Minibinder variants against a scorpion prostaglandin dehydrogenase-like protein

The target was 15-hydroxyprostaglandin dehydrogenase [NAD(+)]-like isoform X1, from Centruroides sculpturatus.

Target sequence: MGKNNGGNGGAVVNVASMAALRPFTLPIYSATKAGVVMFTRCHGQLNYEKSGVKFTCVCPSAINTEMLKNVLTSGGEKMREFVKRNPAIEPSEVAEAIIQLIEEGKPGAVMTVIKGEKNEYVKFTDKMYIK

Starting binder sequence: MREFRDYFYISATRNGDGTYTYSIINKKTKREVRIVMHGVTDDSVYVSDDVVESVLEKLMKRMEK

This is the structural model for those sequences.
Amino acid sequence: MGKNNGGNGGAVVNVASMAALRPFTLPIYSATKAGVVMFTRCHGQLNYEKSGVKFTCVCPSAINTEMLKNVLTSGGEKMREFVKRNPAIEPSEVAEAIIQLIEEGKPGAVMTVIKGEKNEYVKFTDKMYIK
Amino acid sequence: MREFRDYFYISATRNGDGTYTYSIINKKTKREVRIVMHGVTDDSVYVSDDVVESVLEKLMKRMEK
Repeated sequence: MGKNNGGNGGAVVNVASMAALRPFTLPIYSATKAGVVMFTRCHGQLNYEKSGVKFTCVCPSAINTEMLKNVLTSGGEKMREFVKRNPAIEPSEVAEAIIQLIEEGKPGAVMTVIKGEKNEYVKFTDKMYIK
Repeated sequence: MREFRDYFYISATRNGDGTYTYSIINKKTKREVRIVMHGVTDDSVYVSDDVVESVLEKLMKRMEK
């Protein structure tokens, strides 16, 4: 296999959030993360052939880290309830999705990481917005 | 497990927009992977480090095959 089209191994993985794909209690946060997803999708359609850099995106749920533990111990009831319904994933689960995106993801691919579920590519049925 | 720096050039950049970019360059192949973390603050840098360390471990295991 030749070198990838990103020159010196040019693969970019943006870390967004499941809040980009499902309504969440922080609308501006969700809008920002949805912007990351769309930016990634646009690069997959427009820039891959020109730049050779593959852009992909991972959308994880909450990740089990020291920061999350601090939020749960000192944070609000809404966050604790959210994590109960959407259990935290381990950093290694996010890392596995990142590896999958690097190795087999198509330009513009978006992958979800949810506790207890197989990592899945989000299916987009739309084509480039061209009149 | 071997030291990551034996296999990779690793750098991190805090961008002005609050994002954090890790660059991982394979010393042998010169291929680069960038992981961009969004919503990073000083307190959230550890979230990024945990994921990146796991990515490095997985990349190393694939090189050892």

All structures and binding effects here were predicted by computation, not measured in the laboratory.

I'd call the first variant, Val33 to Ile, Ile35 to Ser and Asp50 to Thr, a heavy loser for predicted binding. It could not be placed confidently on the target. Originally, Val33 and Ile35 on the binder's third strand lay against the target's Ile102 and Ile98, while Asp50 on its second helix met the target's Pro91. I suspect the small, polar serine most, since it would leave a hydrophobic surface poorly covered.

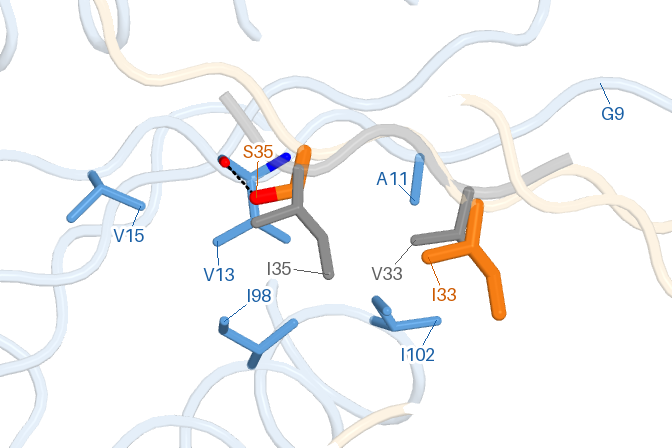
Val33 to Ile and Ile35 to Ser near the target's Ile98 and Ile102, with old side chains gray, new ones orange and target residues blue. Each close-up shows one of several predicted models, with close polar atoms joined by dashes; the description keeps to bonds found in a majority of the models.

The combination of Val51 to Met, Ser54 to Ala and Lys58 to Trp had an unfavorable predicted effect on binding. On the binder's helix, Met51 kept the target's Val94 but traded Pro91 for Ile98, and Ala54 stayed against Ser92. Trp58 still covered the target's Ala95, Glu96 and Ile99, but lost Ser92 and the salt bridge to Glu96. The binder's Arg62 also left Ile99. Losing the charge pair plausibly contributed.

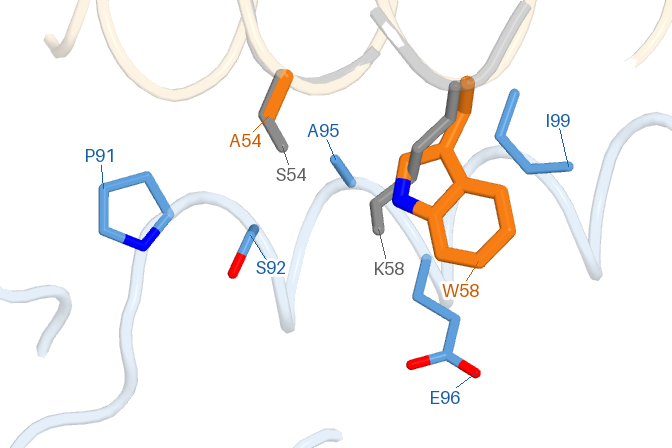
Lys58 to Trp and Ser54 to Ala with the target's Ser92, Ala95, Glu96 and Ile99.

After Arg31 to Tyr, Arg34 to Glu and Val36 to Ile, the binder was predicted to bind much as before, so the starting design remained the running best. Tyr31 lay along the target's Gly9 to Ala11, a stretch arginine had only grazed. Glu34 added contact with the target's Met1, and Ile36 shifted from Asn14 to Val12. Both kept their backbone hydrogen bonds to the target's strand, which may explain why even a charge reversal was tolerated.

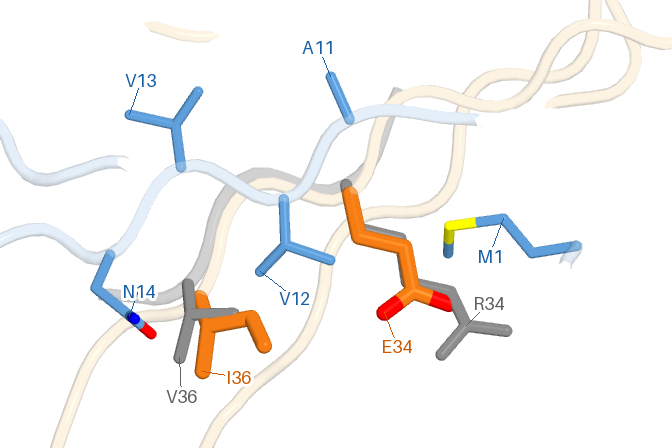
Arg34 to Glu and Val36 to Ile beside the target's Met1 and Ala11 to Asn14.

Adding Arg34 to Lys, Ile35 to Pro and Arg62 to Ile was expected to make binding far weaker. No reliable complex emerged. Proline lacks an amide hydrogen and fits badly within a strand, so it may have distorted the pairing of the binder's positions 34 and 36 with the target. Isoleucine also could not replace the salt bridges from the binder's helical Arg62 to the target's Glu96 and Glu103.

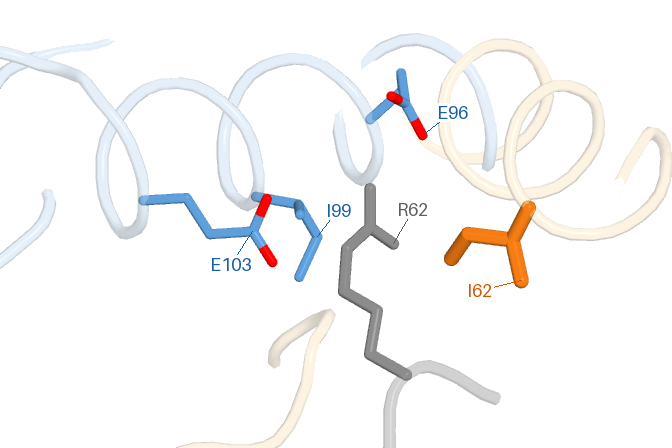
Arg62 to Ile, laid onto the earlier design's pose, with the target's Glu96, Ile99 and Glu103.

With Arg34 to Val, Val51 to Lys and Leu59 to Phe, predicted binding was much worse than that of the running best. The binder's position became uncertain. Val51 had rested on the target's Pro91 and Val94, an awkward place for a charge, and Leu59 on its Ile99, where a ring might crowd. Either seems a likelier culprit than valine at 34, a residue well suited to strands.

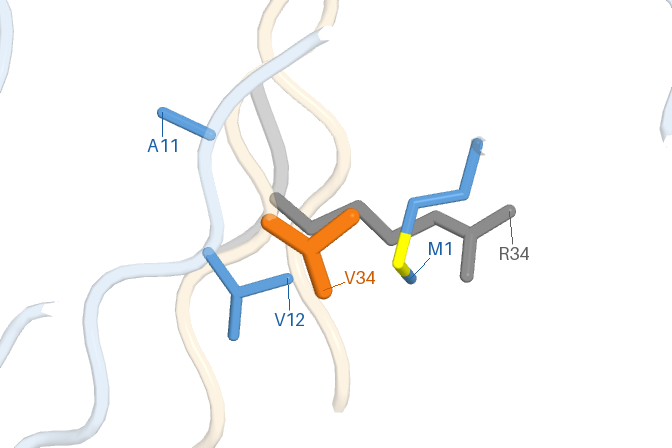
Arg34 to Val with the target's Met1, Ala11 and Val12.

I'd call Arg31 to Phe, Ser44 to Ala and Asp50 to Phe neutral for predicted binding. Like tyrosine, Phe31 covered the target's Gly9 to Ala11, while Phe50 kept Pro91 and reached Thr65. Ala44 lost serine's contact with the target's Met67, which the binder's Tyr46 picked up. The extra aromatic packing brought no net benefit.

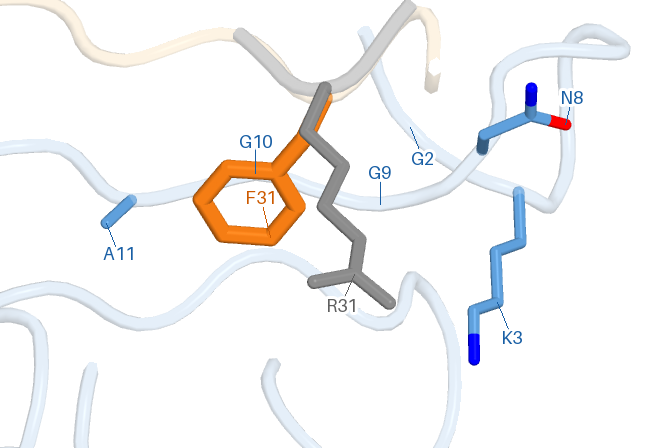
Arg31 to Phe near the target's Asn8, Gly9, Gly10 and Ala11.

The set Val36 to Ala, Ser54 to Thr and Leu59 to Ile had a strongly unfavorable predicted effect. The model found no convincing way to dock it. The binder's Val36 had hydrogen-bonded through its backbone to the target's Val13 and Val15, while Ser54 and Leu59 had met Ser92 and Ile99. Alanine favors strands less than valine, and beta-branched threonine and isoleucine are less comfortable in helices, so both binding elements may have suffered.

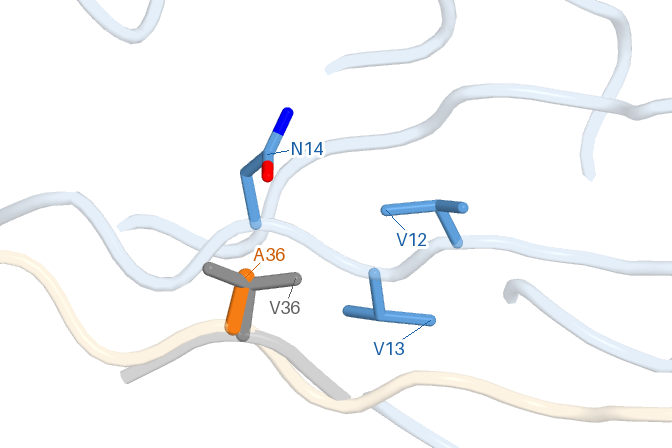
Val36 to Ala beside the target's Val12, Val13 and Asn14.

After Arg31 to Val, Lys58 to Arg and Leu59 to Ile, the binder was expected to bind more loosely. Val31 only brushed the target's glycine-rich stretch. Arg58 preserved the salt bridge to the target's Glu96 but lost the packing on Ser92 and Ala95. Ile59 still met Ile99, though the binder's Arg62 no longer did. Poorer packing between the helices is one possible cause.

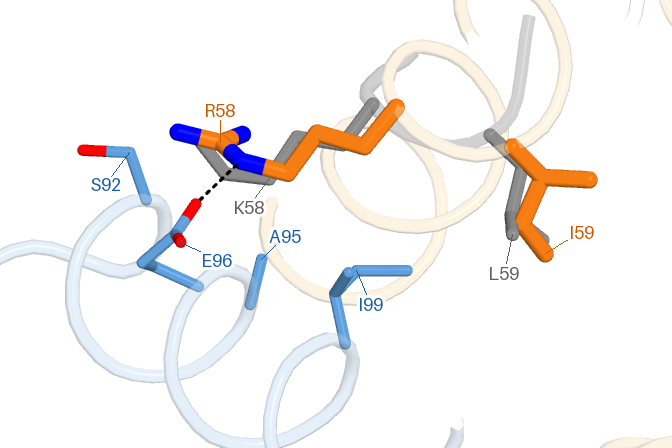
Lys58 to Arg and Leu59 to Ile facing the target's Ser92, Ala95, Glu96 and Ile99.

Introducing Arg31 to Lys, Asp43 to Trp and Ser54 to Pro was predicted to weaken binding sharply. There was no trustworthy pose to inspect. The binder's Arg31 and Asp43 had hardly engaged the target, whereas Ser54 sat within the binding helix against the target's Ser92. A proline there would interrupt the helical hydrogen bonds, making it my main suspect.

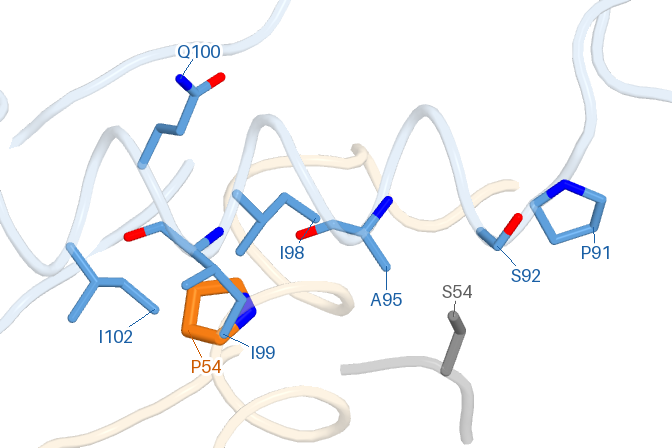
Ser54 to Pro, laid onto the earlier design's pose, near the target's Pro91, Ser92 and Ala95.

With Lys30 to Arg, Glu32 to Phe and Gly39 to Ala, predicted binding was on par with that of the running best. Phe32 kept the backbone bond to the target's Ala11, added one to Gly9, and packed against Gly9, Gly10 and Val53. Arg30 stayed peripheral, and Ala39, in a binder loop, found no lasting partner. The contacts don't explain why nothing was gained.

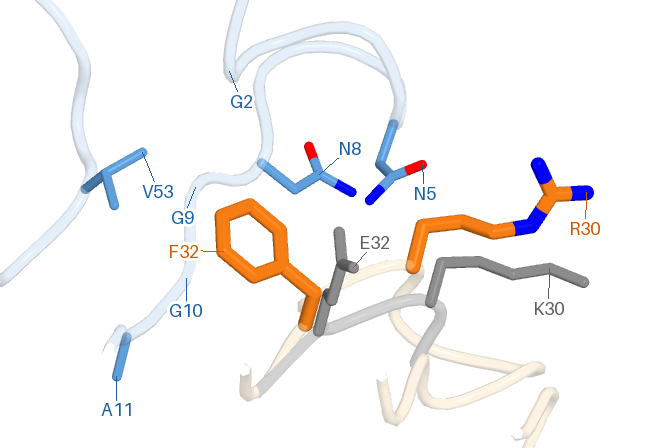
Glu32 to Phe and Lys30 to Arg with the target's Asn8 to Ala11 and Val53.

I'd call Lys30 to Asn, Arg34 to Met and Val51 to Ala a loser for predicted binding. Asn30 stayed marginal, and Met34 reproduced arginine's contacts with the target's strand. Ala51 kept the target's Pro91 but no longer reached Val94, and the binder's Lys58 lost Ser92. Although the binder's Val47 gained contact with Val15, the smaller side chain at 51 probably left a hydrophobic spot underfilled.

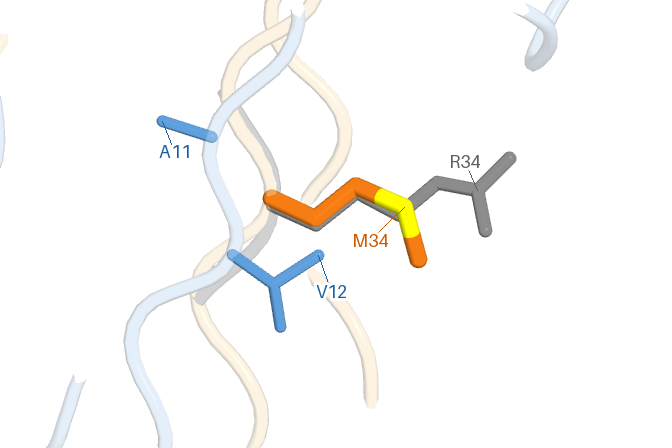
Arg34 to Met beside the target's Ala11 and Val12.

For Arg31 to Met, Arg34 to Val and Arg62 to Phe, the computed effect on binding was unfavorable. Met31 found the target's Gly6, and Val34 preserved both the strand pairing and the packing on Val12. Phe62, however, gave up the salt bridges to the target's Glu96 and Glu103 and the contact with Ile99. Removing a positive charge from that acidic patch seems the likeliest cause.

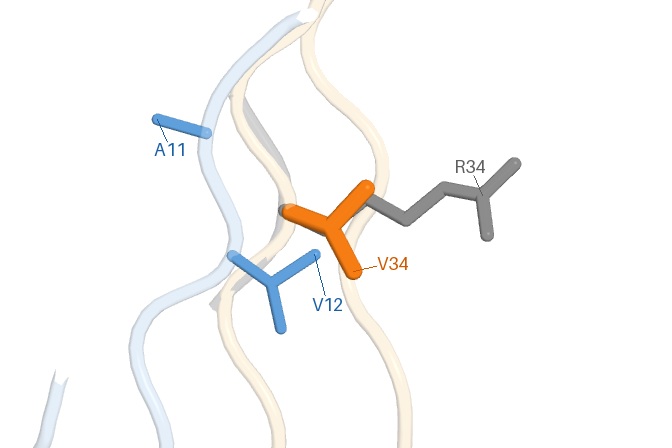
Arg34 to Val with the target's Ala11 and Val12.

After His38 to Tyr, Asp50 to Arg and Val51 to Ile, the binder was predicted to bind tighter, and this variant became the running best. At the end of the binder's strand, Tyr38 kept histidine's contacts with the target's Lys33 and Val36, and added packing and a hydrogen bond to Asn14. Arg50 still met the target's Pro91, and Ile51 both Pro91 and Val94. Tyrosine's longer reach is an attractive explanation, though a fuller fit at 51 or the charge change at 50 could also have helped.

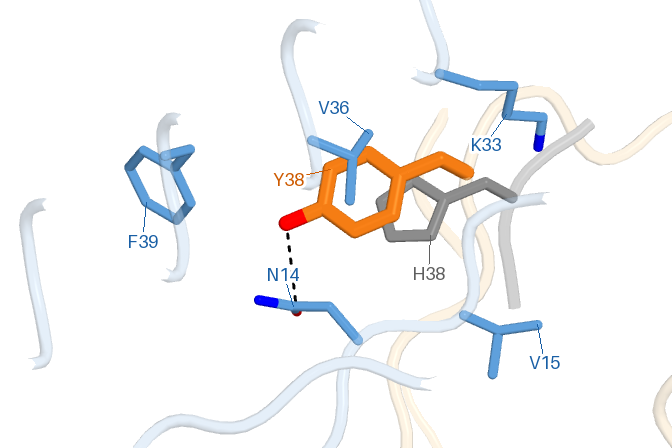
His38 to Tyr among the target's Asn14, Val15, Lys33, Val36 and Phe39.

Adding Arg34 to Val, Ser54 to Leu and Met63 to Ala to that design was expected to tighten binding, and all three were carried into the new running best. Val34 kept the strand pairing and gained the target's Met1. Leu54 covered the target's Pro91 as well as Ser92, and the binder's Ile51 now reached Ala95, though Arg62 left Ile99. Position 63 had no stable contact before or after. Valine at 34 had also appeared in losing variants, so I lean toward the helix-friendly, hydrophobic leucine as the explanation.

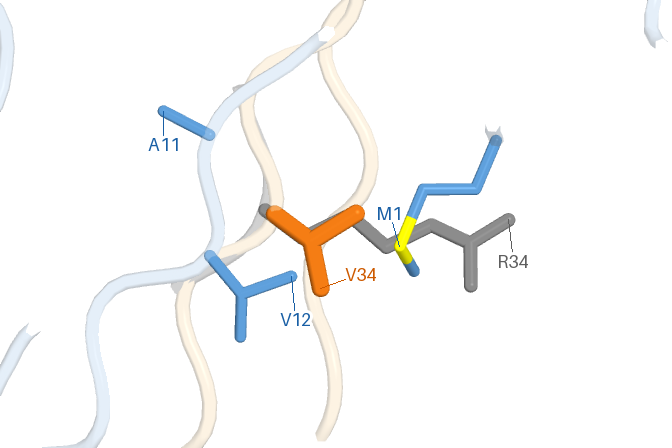
Arg34 to Val alongside the target's Met1, Ala11 and Val12.

With Lys30 to Gly, Asp43 to Gln and Lys58 to Arg, predicted binding matched that of the running best, which was retained. Gly30 lost the packing on the target's Gly6, and Gln43 only skimmed Met67. Arg58 again kept the salt bridge to the target's Glu96 while packing less widely than lysine. Arginine was therefore tolerable here, which casts more suspicion on Leu59 to Ile in the earlier variant containing both.

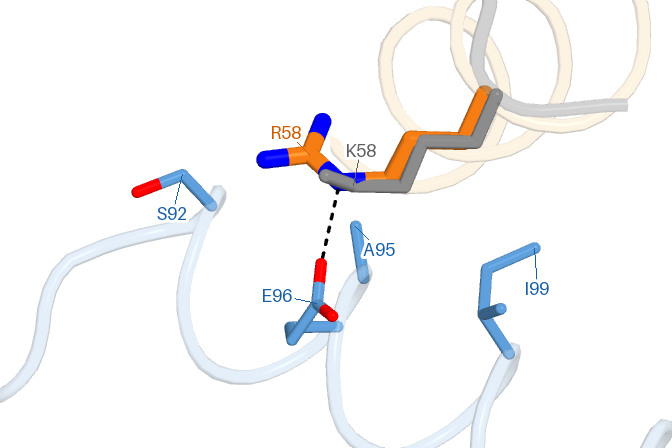
Lys58 to Arg with the target's Ser92, Ala95, Glu96 and Ile99.

I'd call Arg31 to Asp, Val34 to Ile and Ile35 to Leu a loser for modelled binding. Asp31 stayed at the fringe, and Ile34 kept the backbone bonds but lost the target's Met1. Leu35 packed on the target's Val13 instead of Ile98, and the binder's Ile51 lost Ala95. Side-chain shape may matter at 35, since even an isomer failed to keep the contact with the target's helix.

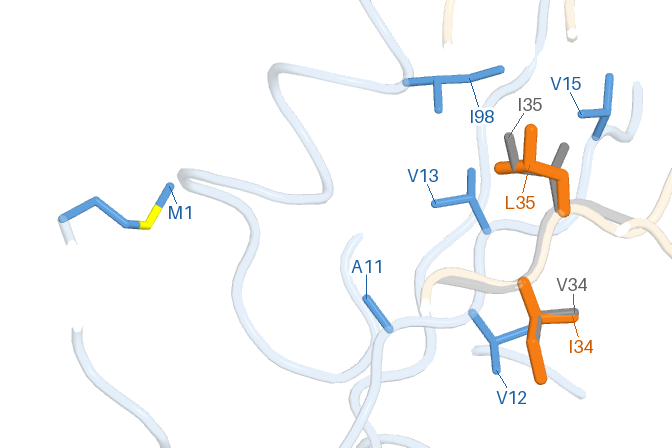
Val34 to Ile and Ile35 to Leu near the target's Met1, Val12, Val13 and Ile98.

Together, Gly16 to Glu, Val36 to Ile and Val47 to Thr had essentially no predicted effect on binding. Glu16, in a binder loop, did not engage the target. Ile36 again kept its backbone bonds and added packing on the target's Val12. On the binder's helix, Thr47 held the target's Thr65 but lost Ile63, so small gains and losses may have cancelled.

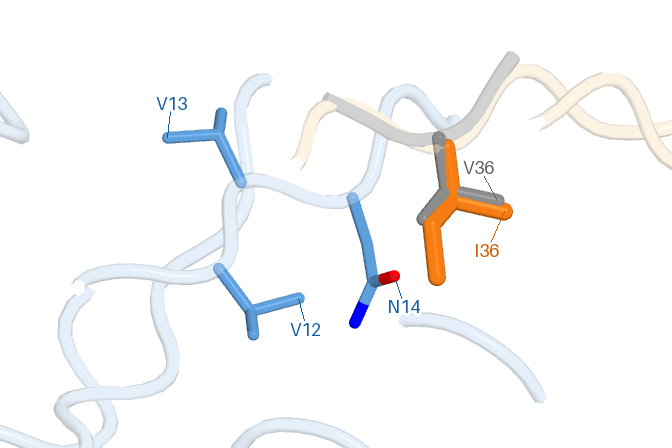
Val36 to Ile beside the target's Val12, Val13 and Asn14.

The best design overall carried Arg34 to Val, His38 to Tyr, Asp50 to Arg, Val51 to Ile, Ser54 to Leu and Met63 to Ala. It was predicted to bind better than the start, with a confidently modelled interface.

Final binder sequence: MREFRDYFYISATRNGDGTYTYSIINKKTKREVVIVMYGVTDDSVYVSDRIVELVLEKLMKRAEK

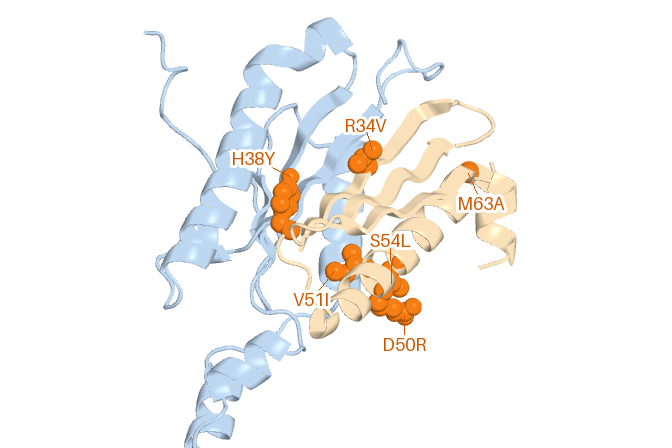
The final complex, with the target pale blue, the binder pale orange and side chains that differ from the start as orange spheres.

Since mutations always came in groups, individual preferences remain inferences. The predictions favor a binder strand whose positions 32, 34 and 36 pair through the backbone with the target's Ala11, Val13 and Val15. Varied side chains fitted at 32 and 34, and valine or isoleucine at 36. Between them, the favored design kept hydrophobic Val33 and Ile35 against the target's Ile102 and Ile98, with Met37 on Val15 and Tyr38 reaching Asn14.

On the binder's helix, the predictions favor aliphatic side chains, Ile51, Leu54, Val55 and Leu59, along the target's surface from Pro91 to Ile99. They also favor positive charges facing the target's Glu96 and Glu103, with lysine or arginine at 58 and arginine at 62. They argue against proline in either element, replacing Ile35 or Leu59, shrinking or charging position 51, and removing those salt bridges. Extra aromatic contact with the target's glycine-rich stretch brought no predicted gain.